The target was the phage head closure protein from Ileibacterium valens.

Target sequence: MEIALLNQRILIQLRTAFTDELGNHGSTWEDYYSCAATISNESGAPNQTAGIYENPAEIAFTIRYCKAALGIDPMLHRVVFNNQNYQILTVDHQSYKGDWIKISCKKEPA

Starting binder sequence: SMSPKELEKRNKRIAELRKEVEKVAEETGDIDALEEIVNDLFLKMKADKLIAYLEELIEKYKGKPEVAEFFQSWADFLKRLLAQ

The two are predicted to dock like this:
């Protein structure tokens, strides 16, 4: 029997702050954790009723609950999949039965 | 279905990963490294075969409680996944 739920590999990166030799501040992306994921399309549409025109999450990555996954922070991490960077919008730690973490994302601007 | 060439490549990769997971478990017990290797095995192996292998590893590394517990957590996860 094959498991069809976790069938893609993703890379989660952490934004790390630095100061260069000239005192300029910046940040860089460093590899944080790489794992199997189930990829799902989100069926969100912009909410025009509230007067805010935002695309909700476009894609979600569902991964196994583990120590490294507990450290994922939408403000500090991103997902890389299929040569595309994804901004993390939410991290849902309360998946059914506590085995899953769902990372809802949208594509980063180029 | 896989071609014979693709099946051979997958089986070779699985053998490499099994050797790697056992090397890390034996030499360092680095749980973060083990997580990434077992994730690779999961992507290549059928779940029932991986569970059987993890149960072998639990017995082999019962003298290293953190390592054995790590393999047990993966086996339990896969069993729950199959029960869905």
């Amino acid at each position: 029997m094959e498991i069809a739920l976790l069938n893609q590999r993703i890379l989660i990166q952490l934004r790390t702050a630095f100061t260069d030799e000239l005192g300029n501040h910046g940040s860089t992306w460093e590899d944080y954790y790489s794992c199997a994921a189930t990829i799902s399309n989100e069926s969100g549409a912009p909410n025009q009723t509230a007067g805010i025109y935002e695309n909700p999450a476009e894609i979600a990555f569902t991964i196994r609950y583990c120590k490294a996954a507990l450290g994922i922070d939408p403000m500090l991490h991103r997902v890389v999949f299929n040569n595309q960077n994804y901004q993390i919008l939410t991290v849902d730690h309360q998946s059914y039965k506590g085995d899953w973490i769902k990372i809802s994302c949208k594509k980063e601007p180029a | 279905s896989m071609s014979p060439k693709e099946l051979e490549k997958r089986n070779k990769r699985i053998a490499e990963l099994r050797k790697e997971v056992e090397k890390v478990a034996e030499e360092t017990g680095d749980i973060d490294a083990l997580e990434e290797i077992v994730n690779d095995l999961f992507l290549k192996m059928k779940a029932d075969k991986l569970i059987a292998y993890l149960e072998e590893l639990i017995e082999k590394y019962k003298g290293k409680p953190e390592v054995a517990e790590f393999f047990q957590s993966w086996a339990d996860f896969l069993k729950r996944l199959l029960a869905q």

All structures and binding outcomes described here came from computational prediction, and none was measured.

The first mutant carried N39Q, D40Q and L43Q in binder helix 2, and its predicted binding was weaker than that of the starting design, which served as the reference. Originally, N39 hydrogen-bonded to target Y33 and the backbone of A36, D40 formed a salt bridge with target R9, and L43 lay against target N7, Q8, R9 and A36. The mutant could not be placed reliably. A longer amide, a lost charge or a polar replacement for leucine could each have been responsible.

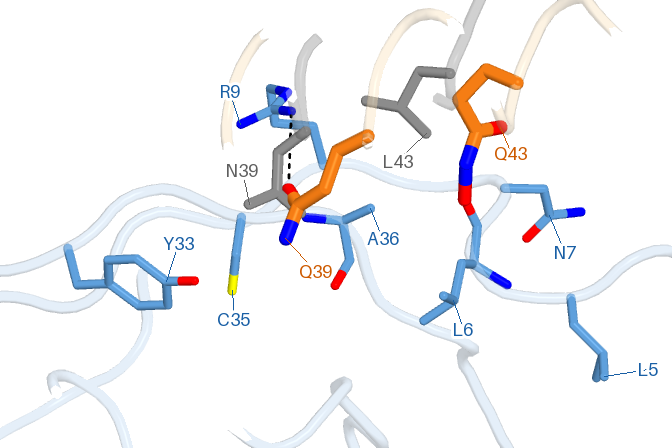
L43Q and N39Q near target N7, R9, Y33 and A36, with old side chains in gray, new ones in orange and target residues in blue. Dashes in these pictures mark polar contacts in a single prediction; the discussion ignores those that don't recur across predictions.

L43V with D48I left predicted binding about the same. The shorter valine reached only target A36, and the bond from binder N39 to target Y33 disappeared. Position 48, in helix 3, made no lasting contact with either side chain. A smaller branched hydrophobic residue thus seemed tolerable at 43, and the reference was retained.

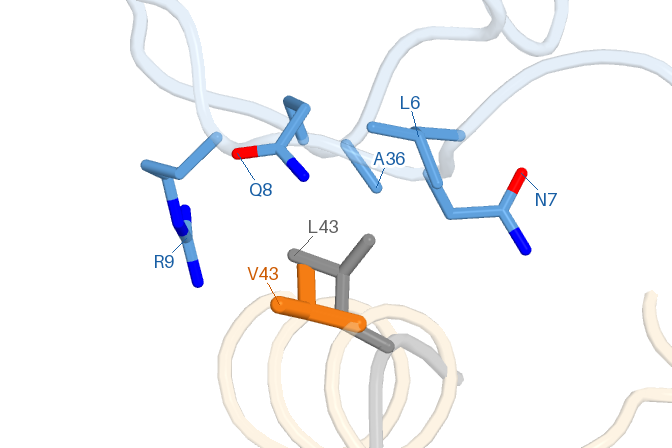
L43V beside target N7, Q8, R9 and A36.

Combining D40P with D48V was expected to hurt greatly, and the model settled on no dependable complex. Proline removed the charge that had paired with target R9 and, lacking a backbone amide hydrogen, may have distorted helix 2. This seemed a likelier cause than the mutation at 48, which had been outside the interface.

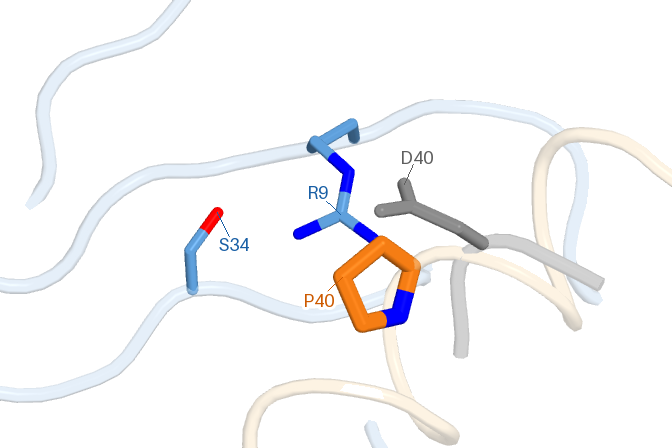
D40P near target R9 and S34, overlaid on the reference pose.

The mutant bearing D40N, R80Q and L82E was expected neither to help nor to hurt appreciably, so the reference stood. N40 still hydrogen-bonded to target R9, which gained a salt bridge from binder E36, perhaps as compensation. In helix 4, Q80 gave up the salt bridge to target D99 and only grazed W100, while E82 exchanged packing against target I3 for a faint contact with M1. These salt bridges and the I3 contact appeared dispensable in this combination.

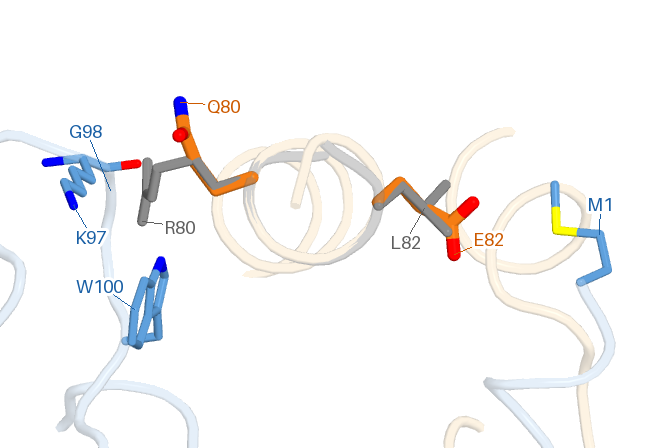
R80Q and L82E near target M1, K97 and W100, with the old binder overlaid on the new pose.

Predicted binding weakened with N39H, F42V and F77Y. In the reference, F42 in helix 2 covered target L6 and A36, and F77 in helix 4 rested on target R64, D99 and W100. The mutant's placement was uncertain. Histidine may have missed the hydrogen bonds of N39, valine may have been too short, or the tyrosine hydroxyl may have been hard to accommodate.

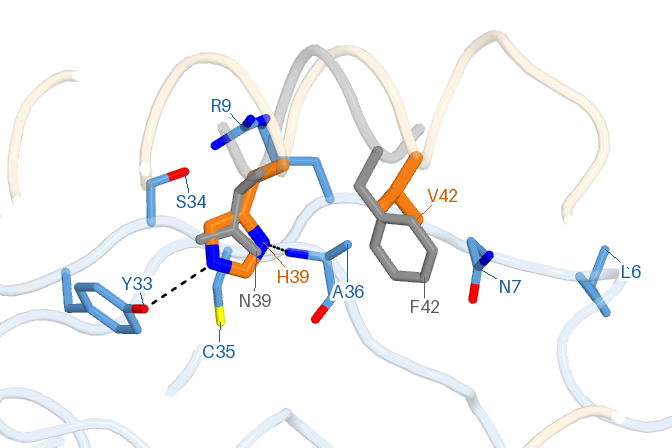
N39H and F42V beside target L6, Y33, C35 and A36.

E35S, D40E and L82P together were expected to hurt and yielded no trustworthy pose. E35, in helix 2, had formed a salt bridge with target R64, which serine could not reproduce. Glutamate at 40 kept the charge but moved it farther from the backbone, and proline at 82 may have frayed the end of helix 4.

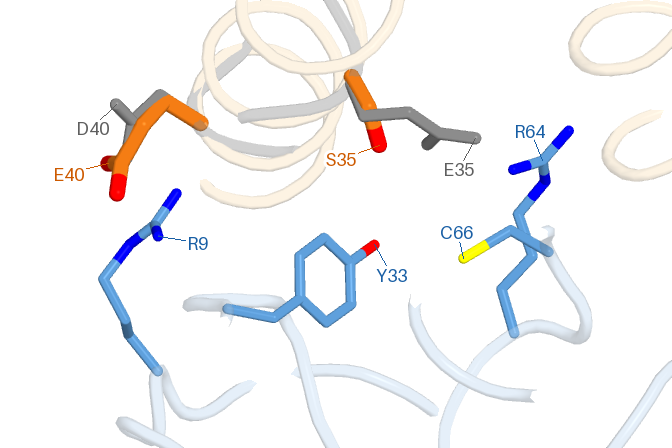
E35S and D40E near target R9, Y33, R64 and C66, overlaid on the reference pose.

For L43M with L82Y, predicted binding was weaker. The leucines had met the target at N7 to R9 and A36, and at I3, respectively, but their replacements could not be located with confidence. Flexible, unbranched methionine may have fitted less snugly, although the bulky tyrosine could equally have been the cause.

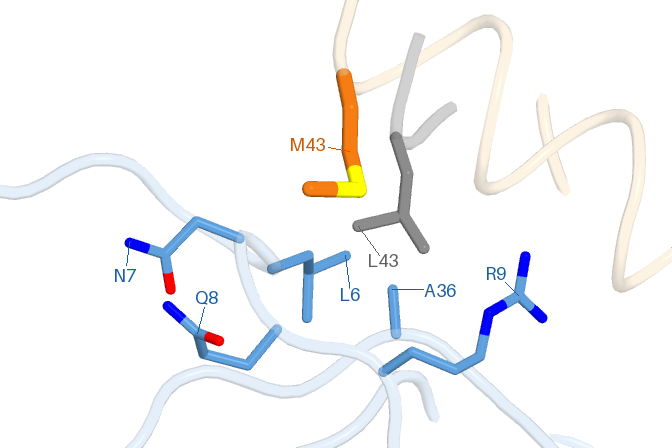
L43M beside target N7, Q8, R9 and A36.

E35D with L81Y gave stronger predicted binding, and this mutant became the reference. The shorter D35 kept the salt bridge to target R64 and hydrogen-bonded to target Y33, which binder N39 released. In helix 4, L81 had touched target I3, L5 and W100, whereas Y81 stayed against W100 and hydrogen-bonded to target N7. Either new bond may have helped offset the lost packing, including that of binder L82 against target I3.

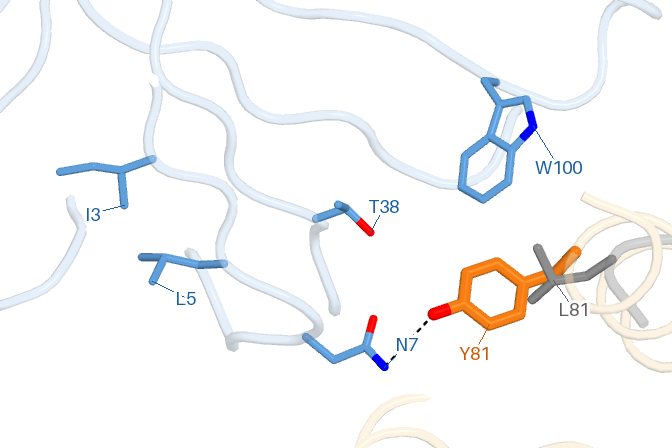
L81Y among target I3, L5, N7, T38 and W100.

Adding F42Y and F77H was expected to hurt. Y42 retained target A36 but lost the contact that F42 now made with target N7. H77 remained against target R64 and W100 and even gained a hydrogen bond to the backbone of D99. Both rings had become more polar, so the cost of shielding them from water may have outweighed that bond.

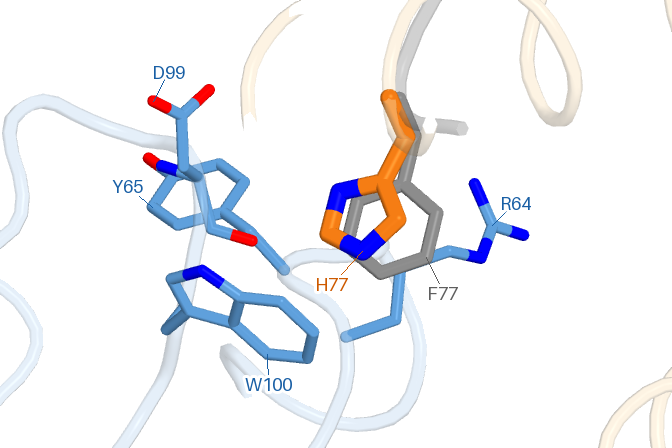
F77H beside target R64, D99 and W100.

Predicted binding became much weaker with D35Q and F77L, and no reliable arrangement emerged. Both reference residues had engaged target R64, D35 through its charge and F77 through its ring. Removing a carboxylate and a flat aromatic face together probably deprived the arginine of suitable partners.

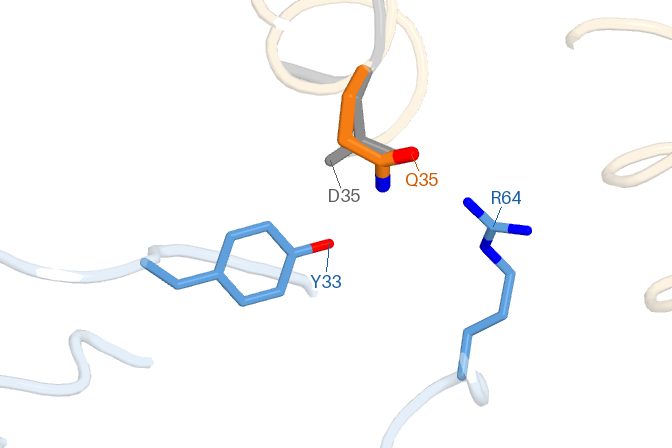
D35Q near target Y33 and R64, overlaid on the reference pose.

The pairing of D35F with S73L was expected to hurt severely. D35 had bonded to target Y33 and R64, and S73, in helix 4, had hydrogen-bonded to the same arginine. The mutant's pose was unresolved, but larger nonpolar side chains could have crowded R64 while leaving its charge unsatisfied.

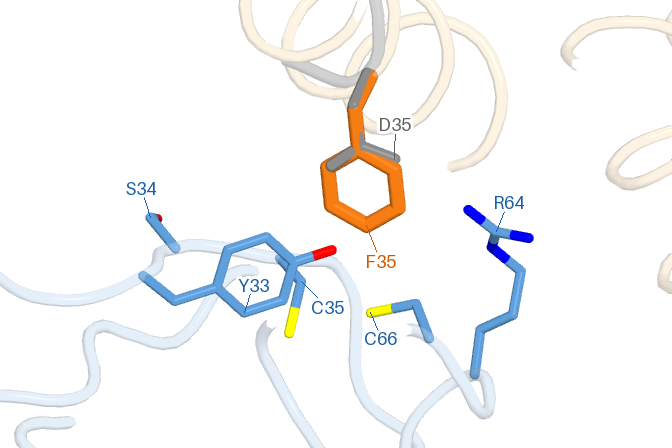
D35F near target Y33, R64 and C66, overlaid on the reference pose.

With N39V and W74E, predicted binding was far weaker and the binder's position was indeterminate. Valine could not replace the side-chain hydrogen bond from N39 to the backbone of target A36. W74, in helix 4, had lain against target R64. Glutamate offered a complementary charge there, but removed a large ring that may also have supported the binder's fold.

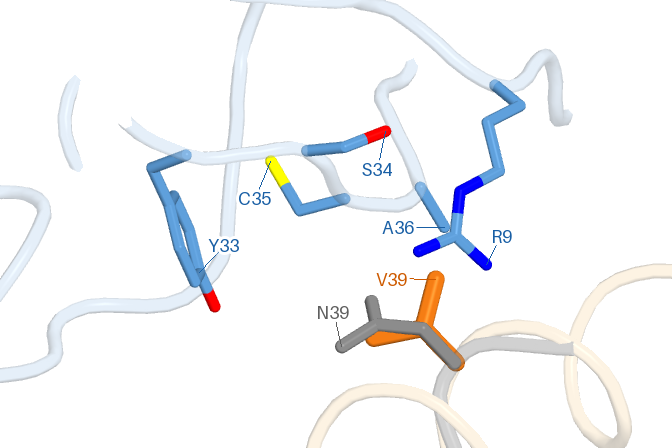
N39V near target Y33, C35 and A36, overlaid on the reference pose.

E36K, E66K and Y81L produced little change in predicted binding and were not carried forward. Position 36, in helix 2, only brushed target R9 with either charge, and position 66, in helix 4, stayed clear of the target. L81 lost the hydrogen bond to target N7 but kept W100, while binder F77 picked up target I63. This suggested that the N7 bond was not essential.

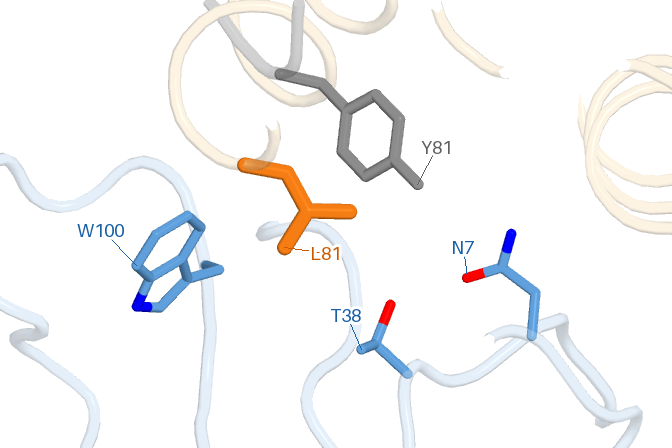
Y81L beside target N7, T38 and W100.

A mutant with E36A, L43G and F70Q was expected to hurt considerably, and it could not be positioned with any certainty. E36 and the helix 4 residue F70 had only skimmed target R9 and R64, respectively. Glycine, which favors helices poorly, removed the whole side chain that had covered target N7 to R9 and A36. It was the most obvious suspect, though losing F70 may also have loosened the fold.

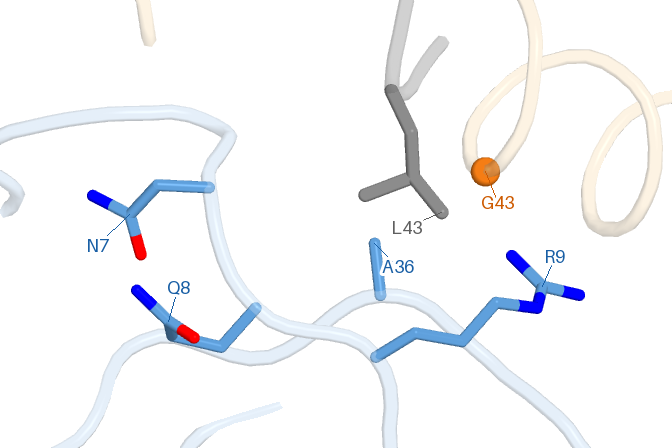
L43G beside target N7, Q8, R9 and A36.

V38I, F42L and L82F were together expected to help, and they were adopted into the reference. Position 38, in helix 2, remained out of contact. L42 kept target A36 and traded N7 for L6. F82 spread over target A4, L5 and L6, where L82 had no longer made steady contact. Binder F77 also reached target L6 and D99, and Y81 gained a hydrogen bond to target E2. Fuller hydrophobic coverage around L6 plausibly explained the gain, although no mutation was tested alone.

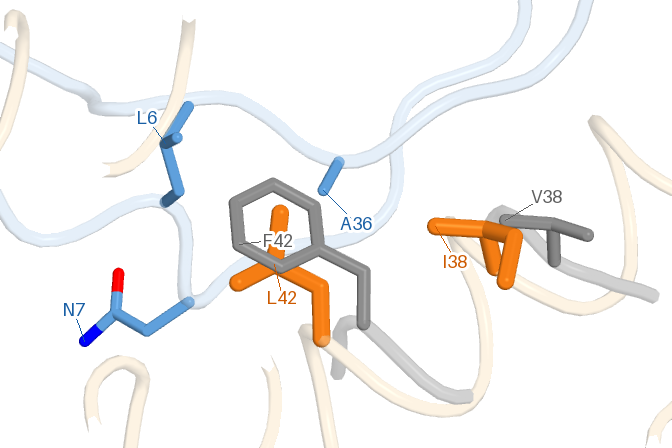
F42L and V38I near target L6, N7 and A36.

Introducing N39Q and L43G made predicted binding much weaker. Q39 preserved the contacts with target C35 and the A36 backbone and added a hydrogen bond to Y33, but G43 lost hold of the target entirely. Binder D35 also lost its salt bridge to target R64, and Y81 shifted from target E2 and A4 toward L5. Since the contacts at 39 survived, the missing leucine was the more probable cause.

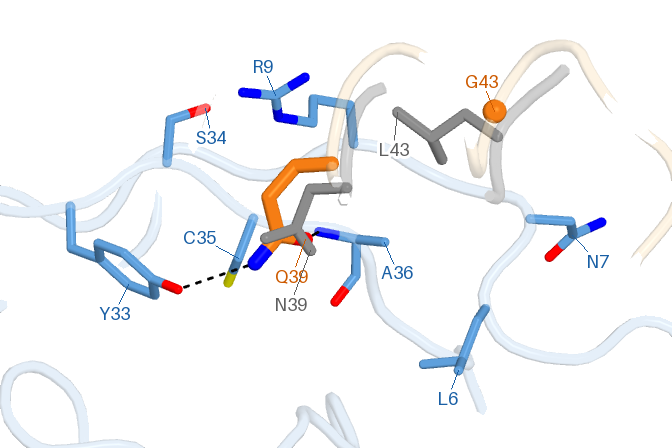
N39Q and L43G near target N7, R9, Y33 and A36.

L7E, A33K and L42I strengthened predicted binding, and the mutant replaced the reference. Positions 7, in helix 1, and 33, in helix 2, made no persistent target contact before or after. I42 stayed against target L6 but no longer reached A36. The contacts did not explain the improvement, which may have arisen within the binder itself.

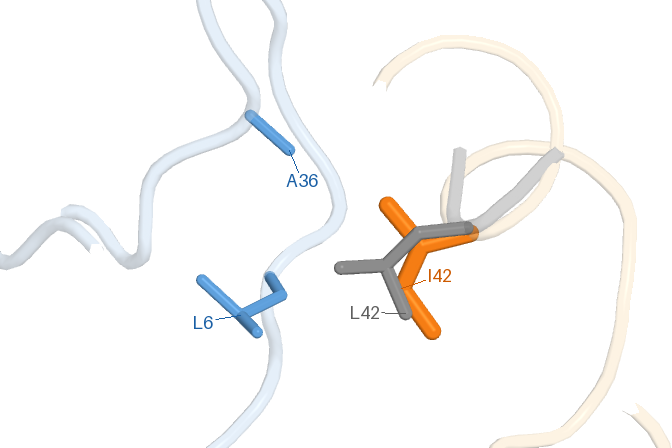
L42I beside target L6 and A36.

This last mutant was the best overall, with a confidently modelled interface and far stronger predicted binding than the starting design. It carried L7E, A33K, E35D, V38I, F42I, L81Y and L82F.

Final binder sequence: SMSPKEEEKRNKRIAELRKEVEKVAEETGDIDKLDEIINDLILKMKADKLIAYLEELIEKYKGKPEVAEFFQSWADFLKRYFAQ

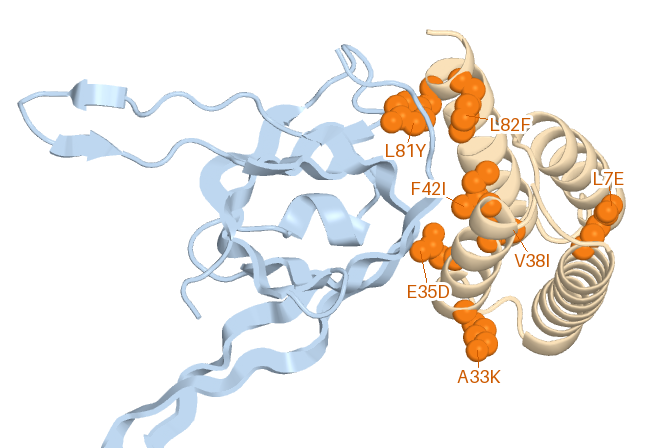
The final complex, with the target in pale blue, the binder in pale orange and side chains that differ from the start as orange spheres.

Overall, the predictions favored an interface built from binder helices 2 and 4, although the preferences at single positions were inferred from combined mutations. Target R64 was best served by a short acid at 35, a small hydrogen-bonding residue at 73 and aromatic rings at 74 and 77. Along the target strands, the favored residues were asparagine at 39 for the A36 backbone, aspartate or asparagine at 40 for R9, and a branched hydrophobic residue, leucine or valine, at 43. The region around target L6 suited isoleucine or leucine at 42 and phenylalanine at 82. Tyrosine at 81 lay against target W100 and finally hydrogen-bonded to E2 and T38, though leucine was tolerated earlier, as was loss of the salt bridge from binder R80 to target D99. The predictions argued against proline or glycine in the contacting helices, polar rings at 42 and 77, longer side chains at 40, and stripping target R64 of its acidic and aromatic partners.